The surface covered by this antibody Fv was mostly helical, a mix of charged side chains, small hydrophobic patches and accessible backbone groups. It belonged to a Clp R domain-containing protein from Corynebacterium.

The target sequence: MELTPRAKTILTTAEAIARESGADKVGAEHIQLALLADTSSVPYQVINAECDAQFLRKKLLEHIDSNGYKQSTNRARFLD

The starting antibody: VH: QITLKESGPTLVKPTQTLTLTCTVSGFSDTSYAVHWIRQPPGKALEWLGVIYKNGNKDYNAAFMSRLTITKDNSKNQVVLTMNNMDPVDTATYYCARNEGYISALDYWGQGTLVTVSS VL: DIQMTQSPSSLSASVGDRVTITCKASQDVRAFLAWYQQKPGKAPKLLIYDASKRYTGVPDRFSGSGYGTDFTFTISSLQPEDIATYFCQQSFSRTDTFGQGTKLEIK

Structure prediction before any mutation:
């Protein structure tokens, strides 16, 4: 099963996020960050209508950049 | 019409606490985040912090020990409190709205100059 | 904190000129980059958000581009009313940061 162009873009963004945070594998947290970075998307707009989507993104980003988290994170790829 | 207006004292003595109120109109502070930013005379903008629509907060680490942002949703007011003012804190203080869908500050208040001197 | 460095600090140009201002982030901020115009004695006004998108009502001579760490703001044909200081701002991290500003004057 192939990924859509949007899904490929999400995974590319997630890989960049993982690399910048010092991770050696892409985890679900990096994919979630990539989804939350697309502020014009319908999923983002729905989340932001109910809560502070930017606060969630920034909080998650801060958490995954911590040394303790980097050592404990499960880093399964989305389509292994 | 969307507006934000800063109000409070324009002169504060060193060591005193500054309290500024941002009154919003044309939108609800339960639907948009509100930021505080300051600008010392002739200098760059300096971000102080944000209160999000559900009451979560982020502060600039440089001010975190003496800065509090609160809000009263029933009055559409966002309040900045900064303890232990110093002459270096002399600046124009702005509140601004964060349009969460565009991740930027789309409406700003006119600003209020706060002078800190003996 | 993510530092935002603008270049140049000031510039002087003629009406009709193409003006380019750059902003460099110390860390990758993706597209979480905005540009503001500030006239003397006034609050900043939003011009560009998400690095390249023009805010509602902003003339089409204003544009932005870039992604990651290197960003460019352009005025395609400078007008007399464009005299102002221009600021970039990142909102990627929990601490928002502004560039130091670029003062634009007309010759």
């Amino acid at each position: 099963m192939e990924l859509t162009p949007r899904a490929k873009t999400i995974l590319t963004t997630a890989e960049a996020i993982a690399r910048e945070s010092g991770a050696d594998k892409v985890g679900a947290e990096h994919i979630q960050l990539a989804l939350l970075a697309d502020t014009s998307s319908v999923p983002y707009q729905v989340i932001n209508a109910e809560c502070d989507a930017q606060f969630l993104r920034k909080k998650l980003l801060e958490h995954i950049d911590s040394n303790g988290y980097k050592q404990s994170t499960n880093r399964a790829r989305f389509l292994d | 019409q969307i507006t934000l207006k800063e109000s409070g004292p324009t002169l504060v003595k060193p060591t005193q606490t500054l309290t500024l109120t941002c009154t919003v109109s044309g939108f609800s502070d339960t639907s948009y985040a509100v930021h505080w930013i300051r600008q010392p005379p002739g200098k760059a903008l300096e971000w102080l912090g944000v209160i999000y629509k559900n009451g979560n907060k982020d502060y600039n680490a440089a001010f975190m020990s003496r800065l509090t942002i609160t809000k009263d949703n029933s009055k559409n007011q966002v309040v900045l409190t900064m303890n232990n003012m110093d002459p270096v804190d002399t600046a124009t203080y702005y509140c601004a709205r964060n349009e969460g869908y565009i991740s930027a500050l789309d409406y700003w208040g006119q600003g209020t100059l706060v002078t800190v001197s003996s | 904190d993510i530092q935002m460095t603008q270049s140049p600090s000031s510039l002087s140009a003629s009406v009709g000129d193409r003006v380019t201002i750059t902003c460099k982030a110390s860390q990758d901020v993706r597209a979480f980059l905005a540009w503001y115009q500030q006239k003397p004695g006034k609050a900043p006004k939003l011009l560009i958000y998400d690095a390249s998108k023009r805010y509602t009502g902003v003339p089409d001579r204003f544009s932005g581009s870039g992604y990651g760490t290197d960003f460019t703001f352009t005025i395609s044909s400078l007008q007399p009313e464009d005299i102002a200081t221009y600021f970039c701002q990142q909102s990627f991290s929990r601490t928002d940061t502004f560039g130091q500003g670029t003062k634009l004057e007309i010759k």

All structures and binding effects here were computed rather than measured, and may be mistaken. Numbering runs sequentially along each chain, and "heavy" and "light" always mark antibody residues.

At the start, heavy CDR-H2 lay over target Asp52 and Phe55, and CDR-H3 beside target Tyr44 to Asn48. The light chain reached target Glu20, Ala37 and the helix from Arg57 to Glu62.

## Mutant 1

We began with arginine in place of heavy Lys53, which hydrogen-bonded to the target backbone at Asn48 and Cys51. The mutant ranked far lower than the start. No reliable pose emerged, so the cause was unclear, but keeping the positive charge was evidently insufficient.

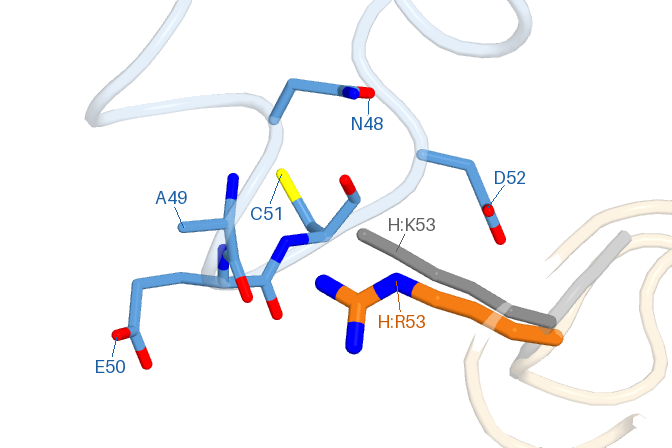
Arginine (orange) in place of heavy Lys53 (gray), overlaid on the earlier pose, with target Asn48 to Asp52 (blue). Throughout, dashed lines are the polar contacts of just the one model drawn; a bond that most other predictions lack is treated as absent in the text.

## Mutant 2

Next came glycine in place of light Ser93, whose backbone bonded to target Lys58. Predicted to bind more tightly, this became the current lead. That bond persisted, heavy Lys53 gained contact with target Asn48, and light Arg30 lost its salt bridge to target Glu20. Glycine's flexibility may have let CDR-L3 settle more comfortably.

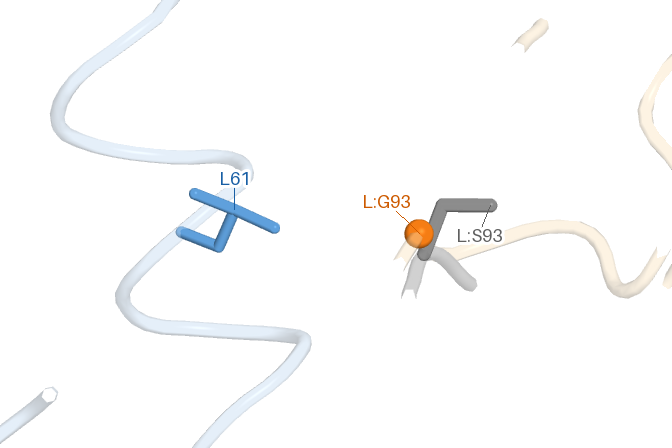
Glycine in place of light Ser93, near target Leu61.

## Mutant 3

This mutant put lysine in place of light Phe32 and tyrosine in place of light Phe92. The first ring touched target Ala37 and Arg57, the second Arg57 and Leu61. It ranked far lower and could not be placed confidently. Perhaps lysine sacrificed packing while bringing like charge toward target Arg57.

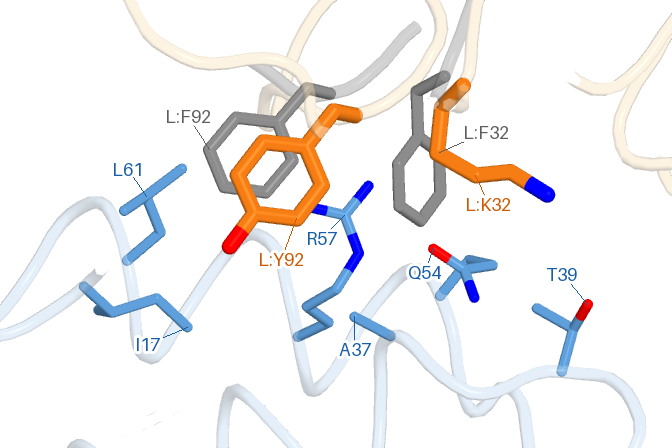
Lysine and tyrosine in place of light Phe32 and Phe92, overlaid on the earlier pose near target Ala37, Arg57 and Leu61.

## Mutant 4

Arginine went in place of both heavy Tyr52, which lay against target Asp52, Gln54 and Phe55, and light Ser91, whose backbone bonded to target Arg57 and Lys58. Predicted binding was far weaker, and the pose uncertain. Two bulky cations may have suited that basic neighbourhood poorly.

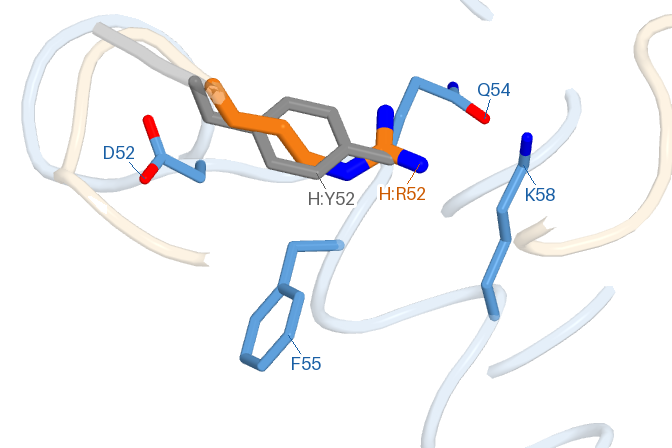
Arginine in place of heavy Tyr52, overlaid on the earlier pose near target Asp52, Phe55 and Lys58.

## Mutant 5

Here we had isoleucine in place of heavy Gly100, which grazed target Tyr44 and Asn48, and tryptophan in place of light Arg94, which paired with target Glu62. The pair ranked far lower, without a dependable structure. Crowding in CDR-H3 and loss of the salt bridge were both plausible causes.

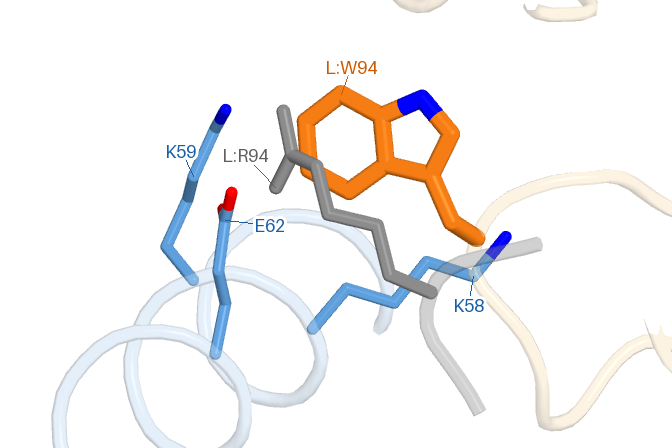
Tryptophan in place of light Arg94, near target Lys58, Lys59 and Glu62.

## Mutant 6

Histidine went in place of heavy Lys53, which now formed a salt bridge with target Asp52 besides its bonds to the target backbone. The mutant was predicted to bind more weakly. Its pose was unresolved, but a shorter, mostly neutral side chain would probably struggle to make those interactions.

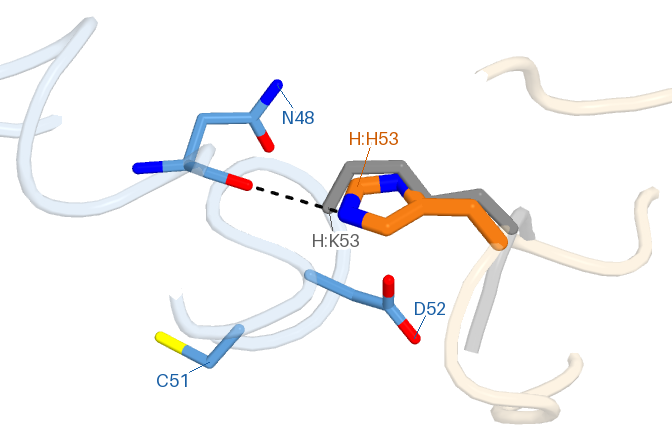
Histidine in place of heavy Lys53, near target Asn48, Cys51 and Asp52.

## Mutant 7

Arginine in place of heavy Tyr52 returned alone, removing the ring beside target Asp52, Gln54 and Phe55. It ranked far below the current lead, with no trustworthy pose. This mutation was therefore damaging by itself, probably through lost aromatic packing.

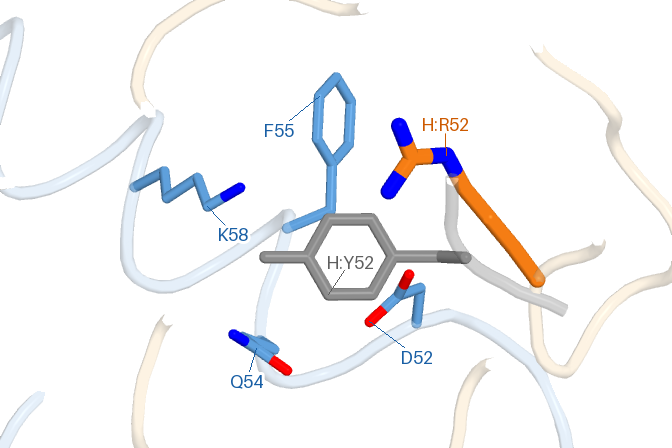
Arginine in place of heavy Tyr52, near target Asp52, Gln54 and Phe55.

## Mutant 8

Glutamine in place of light Phe32, the ring against target Ala37 and Arg57, came with isoleucine in place of light Asp96, the salt-bridge partner of target Lys58. Binding was predicted to be far weaker. No clear pose remained, and losing either the ring or the charge could have been responsible.

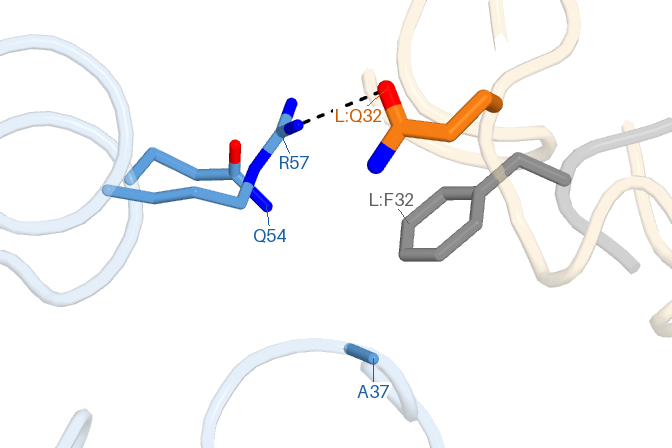
Glutamine in place of light Phe32, near target Ala37, Gln54 and Arg57.

## Mutant 9

Leucine went in place of heavy Asp29, which had no consistent target contact, and tyrosine in place of light Phe92, which touched target Arg57 and Leu61. This ranked higher, and both mutations were carried forward.

Tyrosine kept the backbone bond to target Arg57 and the packing on Leu61, while the new leucine stayed out of steady contact. Light Arg30 regained its salt bridge, and heavy Gly100 bonded to target Asn48. The benefit may have been indirect, and neither mutation could be credited alone.

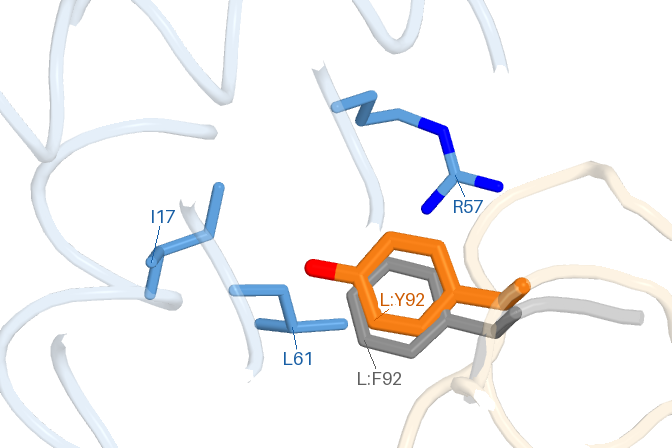
Tyrosine in place of light Phe92, near target Ile17, Arg57 and Leu61.

## Mutant 10

Then came aspartate in place of heavy Glu99, which lacked a steady target partner, and lysine in place of light Arg94, which paired with target Glu62. The mutant was predicted to bind more tightly and became the current lead.

Lysine preserved the salt bridge, the aspartate's backbone bonded to target Asn48 as heavy Gly100 let go of it, and heavy Tyr101 reached the backbone of target Ala49. One or both smaller side chains may have improved the fit without changing charge.

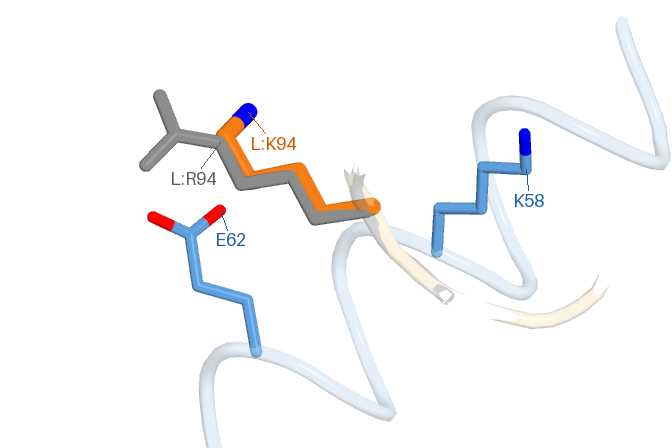
Lysine in place of light Arg94, near target Lys58 and Glu62.

## Mutant 11

This mutant carried tryptophan in place of light Phe32, which touched target Ala37, Thr39 and Arg57, and glutamate in place of light Tyr92, which touched target Arg57 and Leu61. It ranked far lower. Tryptophan added a bond to target Ala37 and glutamate a salt bridge to Arg57, but the packing on Leu61 vanished, a loss that may have outweighed both.

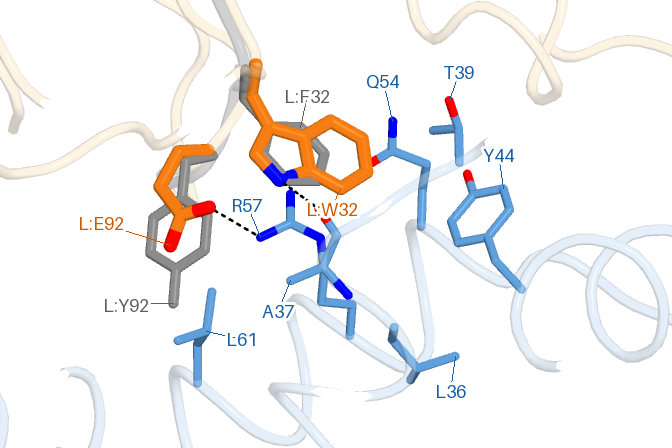
Tryptophan and glutamate in place of light Phe32 and Tyr92, near target Ala37, Arg57 and Leu61.

## Mutant 12

Leucine in place of heavy Asn56 accompanied threonine in place of heavy Gly100. The asparagine had contacted target Asp52 and Phe55, and the glycine's backbone target Tyr44. Predicted binding weakened sharply. Neither newcomer held a steady contact, and heavy Asn54 lost contacts too, suggesting that the heavy loops had shifted.

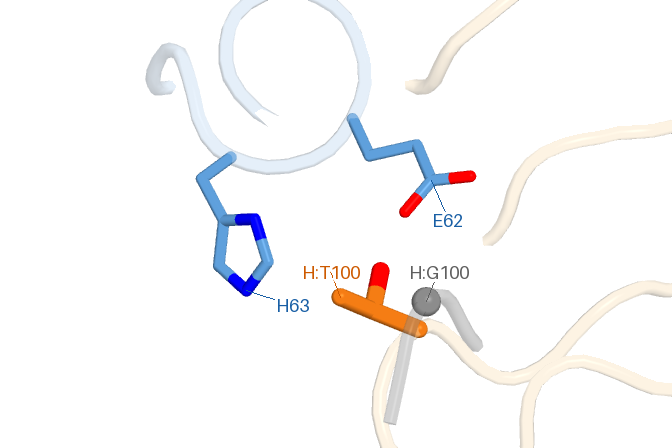
Threonine in place of heavy Gly100, with the earlier binder overlaid on the new pose near target Glu62 and His63.

## Mutant 13

Valine went in place of heavy Tyr52, on the patch around target Phe55, and alanine in place of heavy Gly100, bonded to target Tyr44. The result ranked far lower and lacked a convincing pose. Valine may have been too short, or CDR-H3 may have needed glycine.

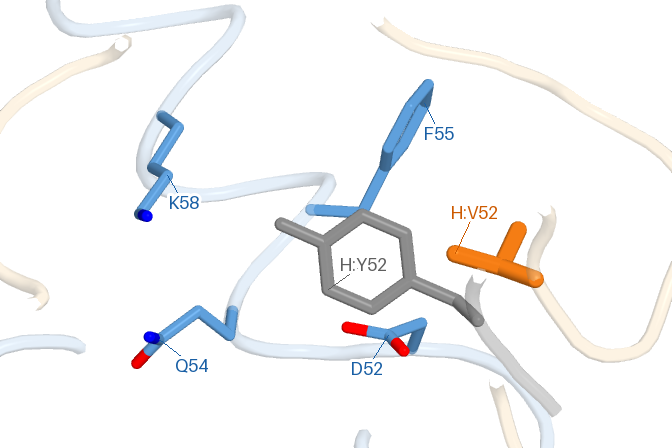
Valine in place of heavy Tyr52, near target Asp52, Gln54 and Phe55.

## Mutant 14

Arginine in place of heavy Lys53, the partner of target Asn48, Cys51 and Asp52, joined isoleucine in place of heavy Tyr101, which touched target Gln45, Asn48 and Ala49. This was predicted to bind far more weakly.

Arginine reproduced lysine's bonds, but neighbouring heavy Asn54 lost its hold on target Glu50 and Asp52. Isoleucine kept the packing but lost the bond to target Ala49. Since this arginine had also ranked far lower alone, its broader tip may have disturbed CDR-H2.

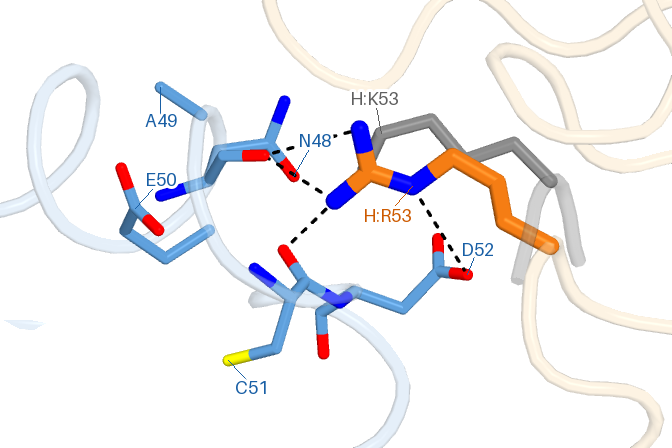
Arginine in place of heavy Lys53, beside target Asn48 to Asp52.

## Mutant 15

Tyrosine in place of heavy Lys53 came with glutamate in place of heavy Asp99. Both old residues bonded to target Asn48, the lysine also to Cys51 and Asp52. The mutant ranked far lower. Its geometry was uncertain, though losing lysine's charged tip probably contributed.

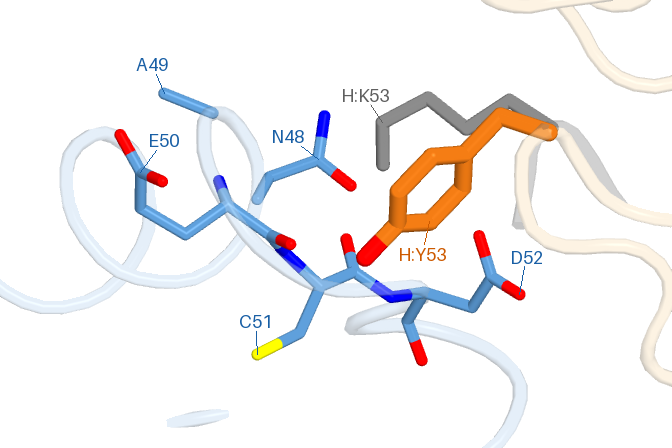
Tyrosine in place of heavy Lys53, overlaid on the earlier pose beside target Asn48 to Asp52.

## Mutant 16

Aspartate went in place of heavy Asn56, which hydrogen-bonded to target Asp52 and leaned on Phe55. Weaker binding was predicted. The packing survived, but that bond disappeared, as did heavy Lys53's salt bridge. Repulsion from target Asp52 was a likely reason.

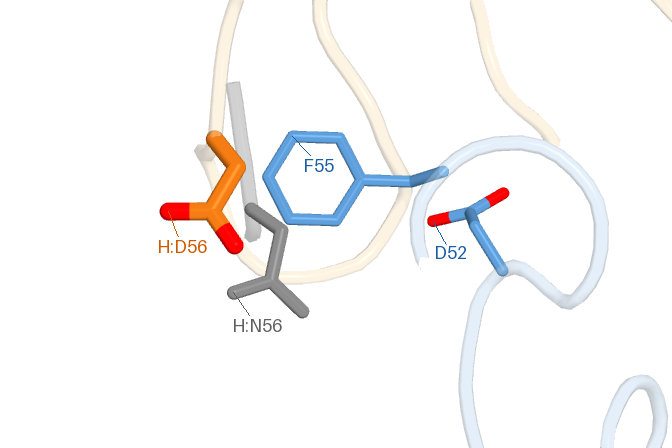
Aspartate in place of heavy Asn56, near target Asp52 and Phe55.

## Mutant 17

Lysine in place of light Arg30, the partner of target Glu20, was paired with glutamate in place of light Tyr92, which lay against target Arg57 and Leu61. This ranked far below the current lead. Lysine touched target Ile17 and Ala37 but lost the salt bridge, and glutamate again paired with target Arg57 while leaving Leu61. Either loss could have mattered.

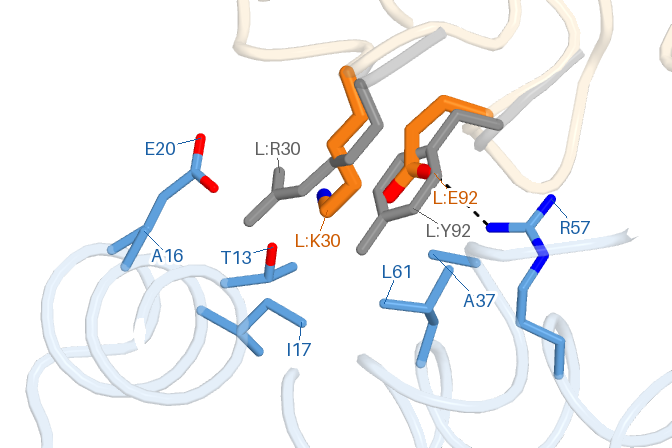
Lysine and glutamate in place of light Arg30 and Tyr92, near target Glu20, Arg57 and Leu61.

## What the predictions favored

The best design overall was mutant 10: VH: QITLKESGPTLVKPTQTLTLTCTVSGFSLTSYAVHWIRQPPGKALEWLGVIYKNGNKDYNAAFMSRLTITKDNSKNQVVLTMNNMDPVDTATYYCARNDGYISALDYWGQGTLVTVSS VL: DIQMTQSPSSLSASVGDRVTITCKASQDVRAFLAWYQQKPGKAPKLLIYDASKRYTGVPDRFSGSGYGTDFTFTISSLQPEDIATYFCQQSYGKTDTFGQGTKLEIK

It carried heavy Leu29 and Asp99 with light Tyr92, Gly93 and Lys94. It ranked far higher than the start, and its interface was modelled with moderate confidence.

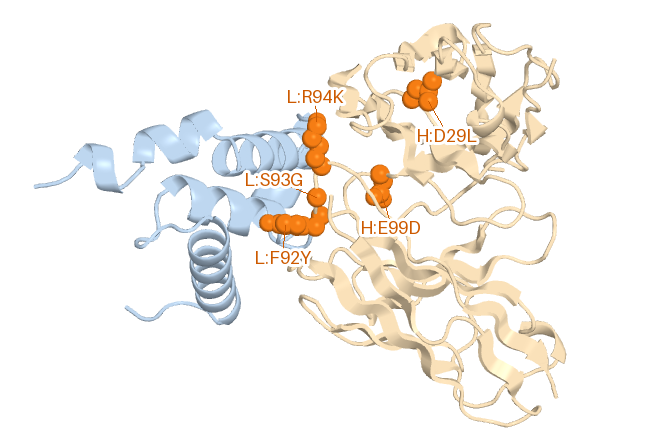
The final complex, with the target pale blue, the binder pale orange and side chains that differ from the start as orange spheres.

On the heavy chain, the predictions favored an aromatic ring at 52 against target Phe55, with lysine at 53 and a neutral hydrogen-bond donor at 56 facing target Asp52. CDR-H3 did best with aspartate, glycine and tyrosine at 99 to 101, though these were only changed in paired mutations.

On the light chain, they favored glycine at 93. Paired mutations also pointed to aromatic rings at 32 and 92, over target Ala37 and Leu61, and to complementary charges: light Arg30, Lys94 and Asp96 opposite target Glu20, Glu62 and Lys58, respectively.

They argued against replacing heavy Lys53, enlarging heavy Gly100, putting an acid beside target Asp52, or trading the ring on target Leu61 for a salt bridge.